User: The target is a DUF504 domain-containing protein from Archaea, and the starting design is a 75-residue minibinder.

Target: MRKNPLQEIINRIIWEKGDARIKYIDRKGEERIRSMDPGEIEKAGSSFIILRDGTMIPYHRLVLVEYRGKILYRRRDWERKWTGKNTS

Starting design: QHLSYREQKENEVRAARRDMRQIIRQIKRAKRQAHSQQGRRELRRLERLLRNYLKAYREMGVDLPEDIREMLAAL

Folding the sequences together gives this model.
């Protein structure tokens, strides 16, 4: 099975409890970018990030993962939509 | 090393299908044990989990696999 580097990144953030900024596409068909607080994450599953409220976010919806001031993941096709927001 | 967007989605679809099959099998077992309060709580938990998986799977825009549809119909 091919490894999922995003699962590994999210697991690292959960384990280390460091400062992170995670942005994802909230809904299919609508280009809403939302932030996910690491404290909301119940589990980094094999197919989805599972939030404590039961919401499940597939990894392909992530657009930005920033950890301790470093960008560990970004999607170029969505970069303009989130880089214009100064929410560090 | 990063997977492409397409490869990542394919992996997620494959993993979700595998997980849903496992959850459905667990539901079948839990139904046989739902005589106690503990057994009924576990069944409700599994059914909620499956419902969340199905919702998230549909939101990925991929048709529900035939094996999953058949397993659901057999519940």
């Amino acid at each position: 099975m091919r490894k999922n580097p995003l699962q590994e990144i999210i697991n690292r953030i959960i384990w280390e409890k460091g400062d992170a900024r995670i942005k994802y596409i909230d809904r299919k068909g609508e280009e809403r970018i939302r932030s996910m607080d690491p404290g909301e994450i119940e589990k980094a599953g094999s197919s989805f990030i599972i939030l404590r409220d039961g919401t499940m976010i597939p990894y392909h919806r992530l657009v930005l993962v920033e950890y301790r001031g470093k960008i560990l993941y970004r999607r170029r096709d969505w970069e303009r939509k989130w880089t214009g927001k100064n929410t560090s | 090393q990063h997977l492409s967007y397409r490869e990542q989605k394919e992996n997620e679809v494959r993993a979700a299908r595998r997980d849903m099959r496992q959850i459905i099998r667990q539901i079948k077992r839990a139904k046989r044990q739902a005589h106690s309060q503990q057994g009924r709580r576990e069944l409700r938990r599994l059914e909620r989990l499956l419902r969340n998986y199905l919702k998230a799977y549909r939101e990925m825009g991929v048709d529900l696999p035939e094996d999953i549809r058949e397993m659901l119909a057999a519940l």

How does the binder sit?

Model: Its first helix runs along target Pro58, Tyr59 and His60, where binder Glu12 makes hydrogen bonds, and continues past target Ser46 and Ser47. Its second helix covers target Phe48 and Met56 with binder Tyr53 and its neighbors. All structures and effects here come from computer prediction, not measurement.

User: The first candidate combines Q1N, at the binder's tip, with Y53W in the second helix. What happens?

Model: It is a far poorer predicted binder than the start. Originally, binder Gln1 grazes target Pro5 and binder Tyr53 rests on target Phe48 and Met56. The candidate has no reliable placement on the target. Tryptophan may be too bulky, but the two substitutions cannot be separated.

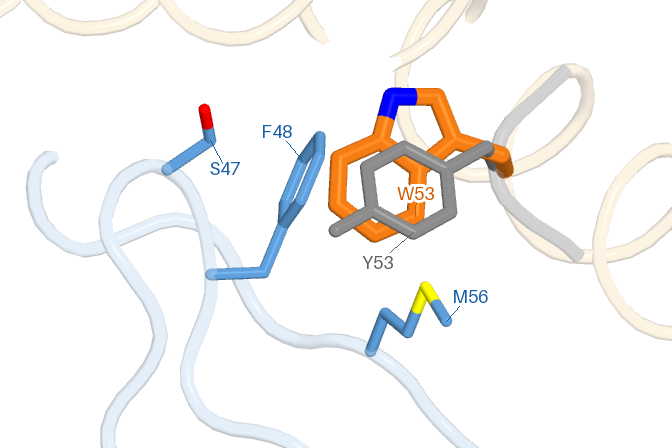
Y53W beside target Ser47, Phe48 and Met56, with the old side chain gray, the new one orange and target residues blue. In every panel, a dashed line is a polar contact in that particular model; the text goes by what most predictions agree on, which may be fewer bonds.

User: What about R58P in the second helix?

Model: Predicted affinity is lower. Neither side chain holds a contact with the target, but nearby binder Met60 loses touch with target His60. Proline lacks the backbone NH that helices use for hydrogen bonding, so it may distort this stretch.

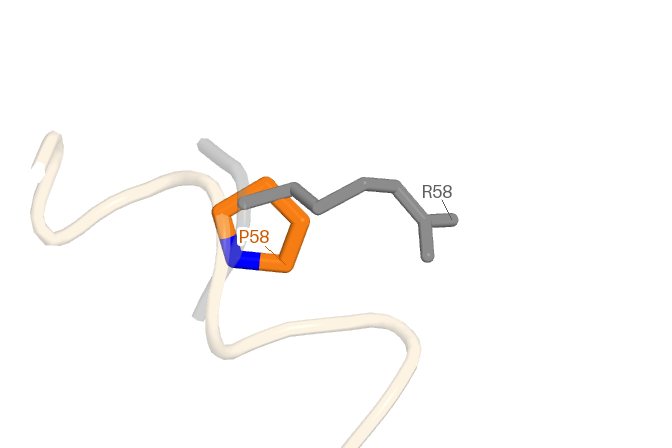
R58P, with no target residue close enough to draw.

User: And N11Q in the first helix?

Model: This is a better predicted binder and becomes the incumbent, the best design so far. Binder Asn11 brushes target Arg2, while the longer glutamine also reaches target Asn4. Binder His2 settles against target Tyr73 too. These light contacts may add up.

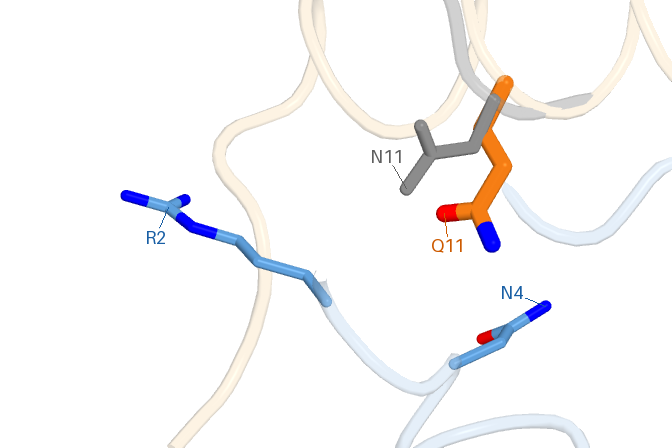
N11Q with target Arg2 and Asn4.

User: How does K9F with N52Q fare, one in each helix?

Model: The pair is predicted to bind much more weakly. In the incumbent, binder Lys9 lies against target His60 and binder Asn52 against target Met56. The candidate's binding mode is uncertain, so contacts cannot show which substitution is responsible.

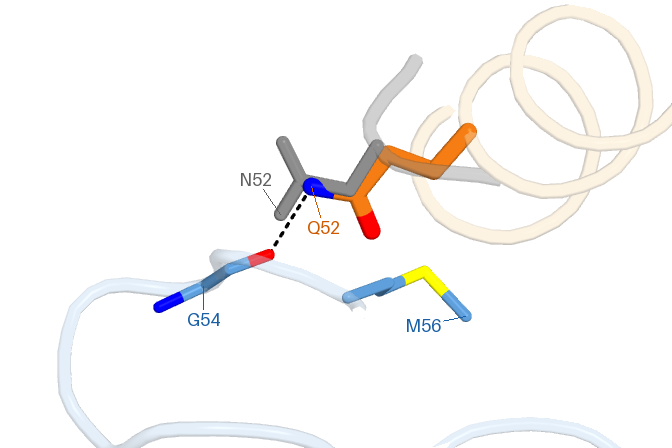
N52Q with target Gly54 and Met56.

User: What does Y5F do, early in the first helix?

Model: Predicted affinity is essentially unchanged, so binder Tyr5 stays. Both rings lie against target His60 and Arg75, suggesting that the hydroxyl adds little.

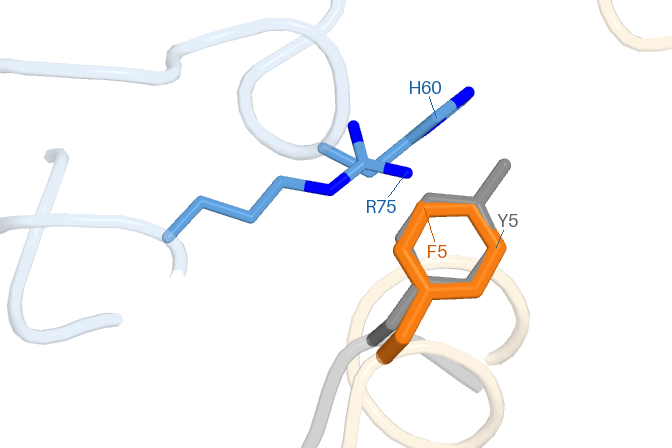
Y5F with target His60 and Arg75.

User: What about H2F in the opening loop, with E47Q in the second helix?

Model: This candidate is predicted to bind more tightly, and both substitutions carry forward. Binder His2 touches only target Tyr73, whereas phenylalanine also nestles against target Pro5, Leu6 and Ile9, a hydrophobic patch suited to a nonpolar ring. Binder Ala56 picks up target Met56. Binder position 47 has no lasting contact either way, so Phe2 is the likelier contributor, though it is not tested alone.

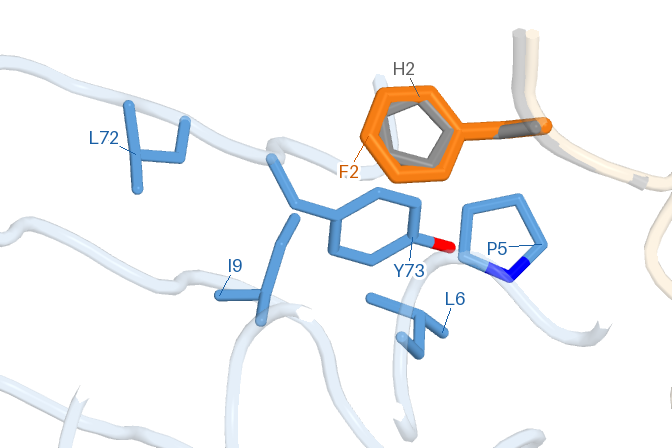
H2F with target Pro5, Leu6, Ile9, Leu72 and Tyr73.

User: And R14Y in the first helix, with Y53L?

Model: The result is a poorer predicted binder. Binder Tyr14 leans on target Met1, which arginine only skims, and binder Leu53 keeps tyrosine's partners, target Phe48 and Met56. New hydrogen bonds form to target Ser46 and Ser47, but the one from binder Gln8 to target Asn4 disappears. Binder Ala15 also leaves target Ser47, and binder Met60 leaves target Pro58. The fit seems to shift, and either substitution could be the cause.

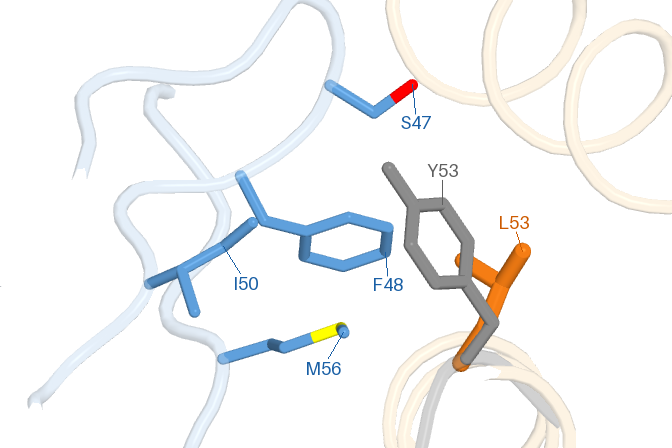
Y53L with target Ser47, Phe48, Ile50 and Met56.

User: What comes of L3F in the opening loop, with M60K in the second helix?

Model: Predicted affinity is far lower. In the incumbent, binder Leu3 touches target Arg2, and binder Met60 fits against target Phe48, Pro58 and His60. The candidate finds no dependable position. Burying lysine's charge on that largely nonpolar surface could be costly, although L3F may contribute.

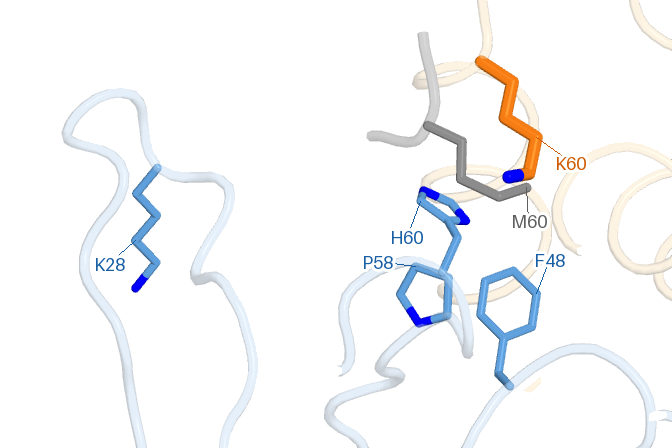
M60K with target Lys28, Phe48, Pro58 and His60.

User: How about R18Q in the first helix?

Model: It is predicted to bind about as tightly as the incumbent, which stays. Neither side chain engages the target consistently, which may be why removing the charge matters little.

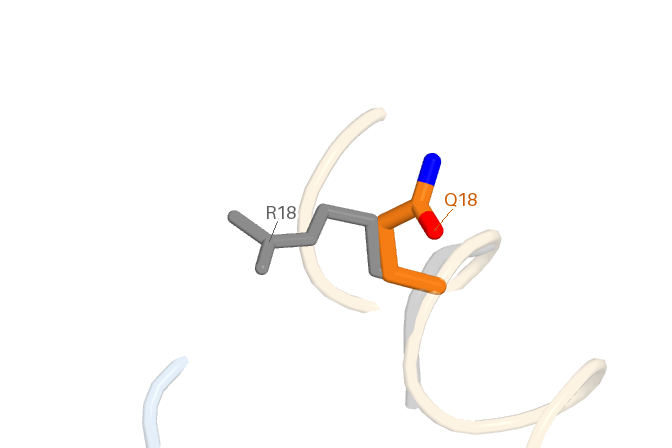
R18Q, with no target residue near enough to show.

User: And E7F, in the same helix?

Model: That makes a much poorer predicted binder. Binder Glu7 forms a salt bridge with target Arg2, while phenylalanine finds no stable partner. Binder Leu3 also loses target Arg2, binder Gln8 its hydrogen bond to target Asn4, and binder Glu12 its contact with target Ser47. A bulky nonpolar ring may suit this polar edge badly, beyond simply removing the bridge.

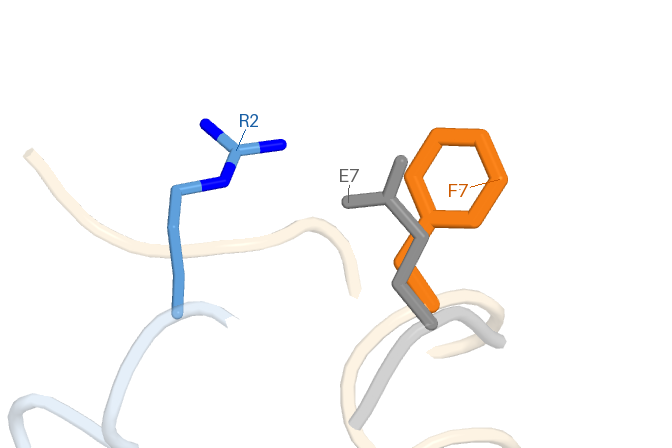
E7F with target Arg2.

User: What does A16L do, further along that helix?

Model: Predicted affinity is much lower. Alanine and leucine both meet target Phe48, but binder Ala15 now loses target Ser46 and Ser47. The salt bridge from binder Glu7 to target Arg2 goes, while one forms between binder Glu59 and target Arg61. The larger side chain probably props the helix away from the target.

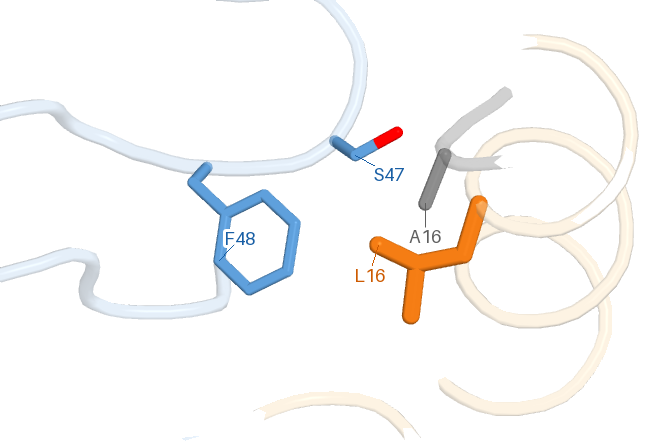
A16L with target Ser47 and Phe48.

User: What about E12N together with N52H?

Model: This pair is predicted to bind far more weakly. Binder Glu12 touches target Ser47, Pro58, Tyr59 and His60, hydrogen-bonding to the backbone of the last two and to the histidine side chain. Asparagine keeps only the Tyr59 packing and that side-chain bond. Binder His52 merely skims target Gly54 and Met56, where Asn52 rests on Met56, and binder Glu7 loses its salt bridge. The missing backbone bonds are a plausible cause, though two things change at once.

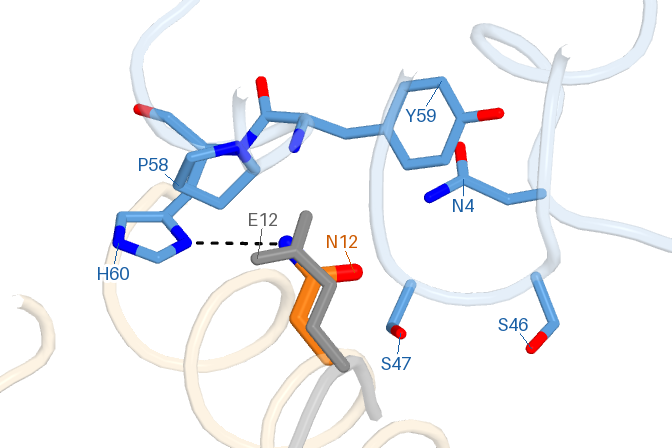
E12N with target Asn4, Ser46, Ser47, Pro58, Tyr59 and His60.

User: And E12D alone?

Model: Predicted affinity is higher, making this the new incumbent. Binder Asp12 gives up packing against target Ser47 and His60 but keeps glutamate's hydrogen bonds. Aspartate and asparagine are similar in size, so the carboxylate, a strong acceptor for backbone NH groups, appears to be what counts. Binder Leu3, Glu7 and Gln8 lose their links to target Arg2 and Asn4, so those are evidently dispensable here. The contacts do not explain why aspartate surpasses glutamate.

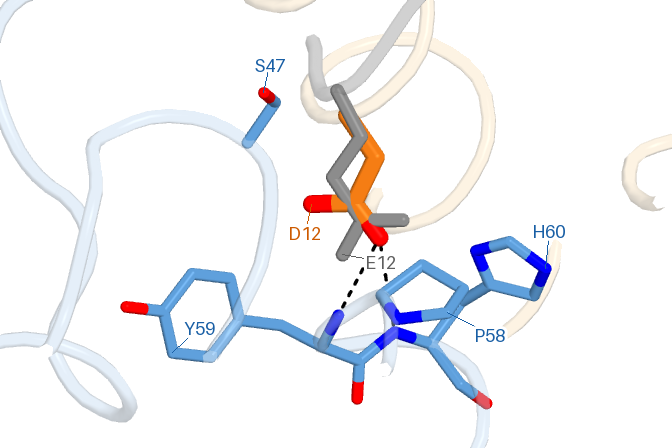
E12D with target Ser47, Pro58, Tyr59 and His60.

User: What happens with N52W?

Model: Predicted affinity holds about level, so the incumbent remains. Binder Asn52 now only grazes target Gly54 and Met56, whereas tryptophan lies against both, and binder Ala56 regains target Met56. There seems to be room for bulk here but little reward for it.

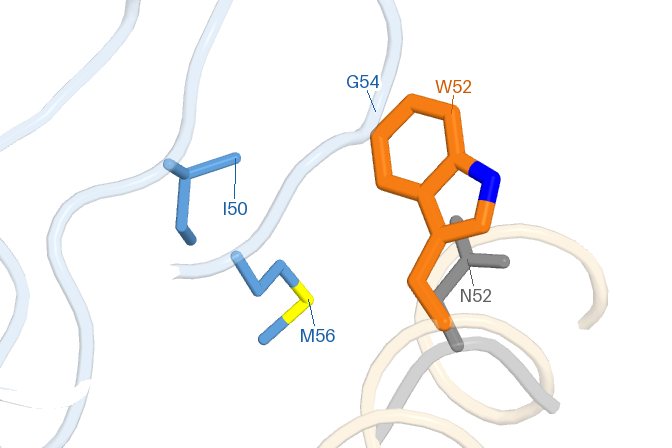
N52W with target Ile50, Gly54 and Met56.

User: How does A16Q with R58E fare?

Model: It is a far poorer predicted binder. Binder Gln16 adds target Ser47 to alanine's contact with Phe48, while binder Glu58 loses arginine's faint touch on target Lys28. Binder Phe2 gains target Leu72, but binder Asp12, Ala15 and Met60 part from target Pro58, Ser46 and Phe48, respectively. Crowding at position 16 would fit the leucine result, though R58E may share the blame.

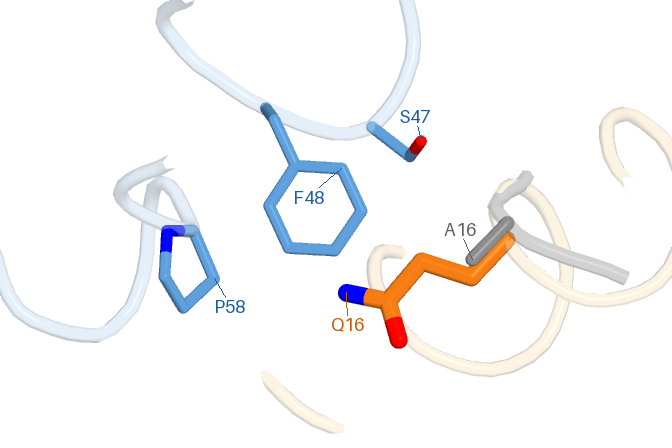
A16Q with target Ser47, Phe48 and Pro58.

User: What about Q8A in the first helix?

Model: The candidate is predicted to bind much more weakly. Binder Gln8 lies across target Tyr59 and His60, but alanine reaches only His60. Binder Glu59 also loses its backbone hydrogen bond to target Arg61. Added contacts from binder Gln11 to target Asn4 and binder Ala56 to target Met56 do not compensate, suggesting that covering Tyr59 matters.

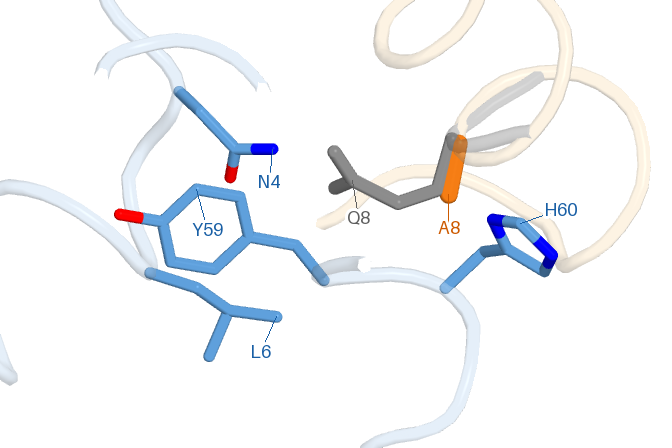
Q8A with target Asn4, Leu6, Tyr59 and His60.

User: And N52H by itself?

Model: Predicted affinity is about the same, and binder Asn52 stays. Both side chains just brush target Gly54 and Met56. This points to E12N as the trouble in the earlier pair, although the incumbent has since changed.

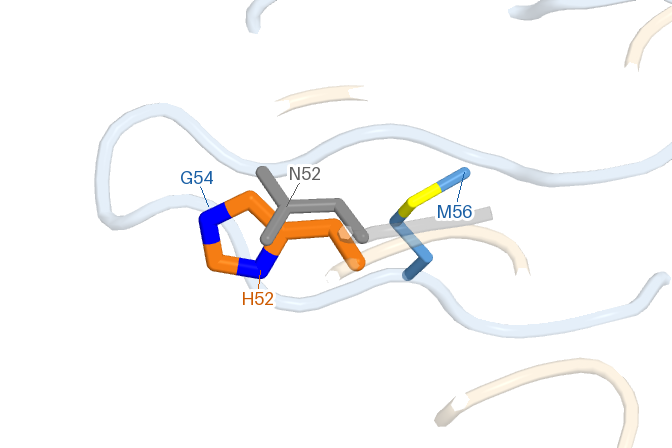
N52H with target Gly54 and Met56.

User: Which design is best overall?

Model: The one carrying H2F, N11Q, E12D and E47Q. It is a far better predicted binder than the start, with a confidently modelled interface.

Final design: QFLSYREQKEQDVRAARRDMRQIIRQIKRAKRQAHSQQGRRELRRLQRLLRNYLKAYREMGVDLPEDIREMLAAL

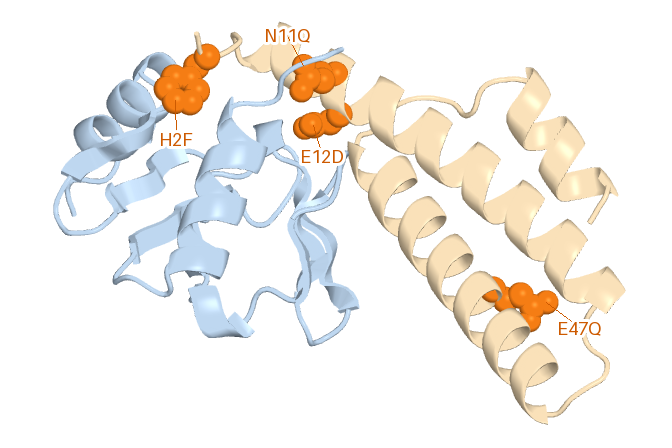
The final complex, with the target pale blue, the binder pale orange and side chains that differ from the start as orange spheres.

User: So what does this target want from a binder?

Model: The predictions favor a carboxylate at binder position 12, preferably aspartate, facing the backbone of target Tyr59 and His60. Around it, they favor Gln8 covering target Tyr59, an aromatic ring at position 5 against target His60 and Arg75, and glutamine at 11. Binder Phe2 appears to suit the hydrophobic patch at target Pro5, Leu6, Ile9 and Tyr73.

Target Phe48 seems best met by a small residue at binder position 16, with binder Tyr53 and Met60 alongside, though those two are only varied in pairs. Binder positions 18 and 52 tolerate the changes tried without predicted gain. The predictions argue against bulk at 16, phenylalanine at 7, alanine at 8, proline at 58 and, probably, a neutral amide at 12 or lysine at 60.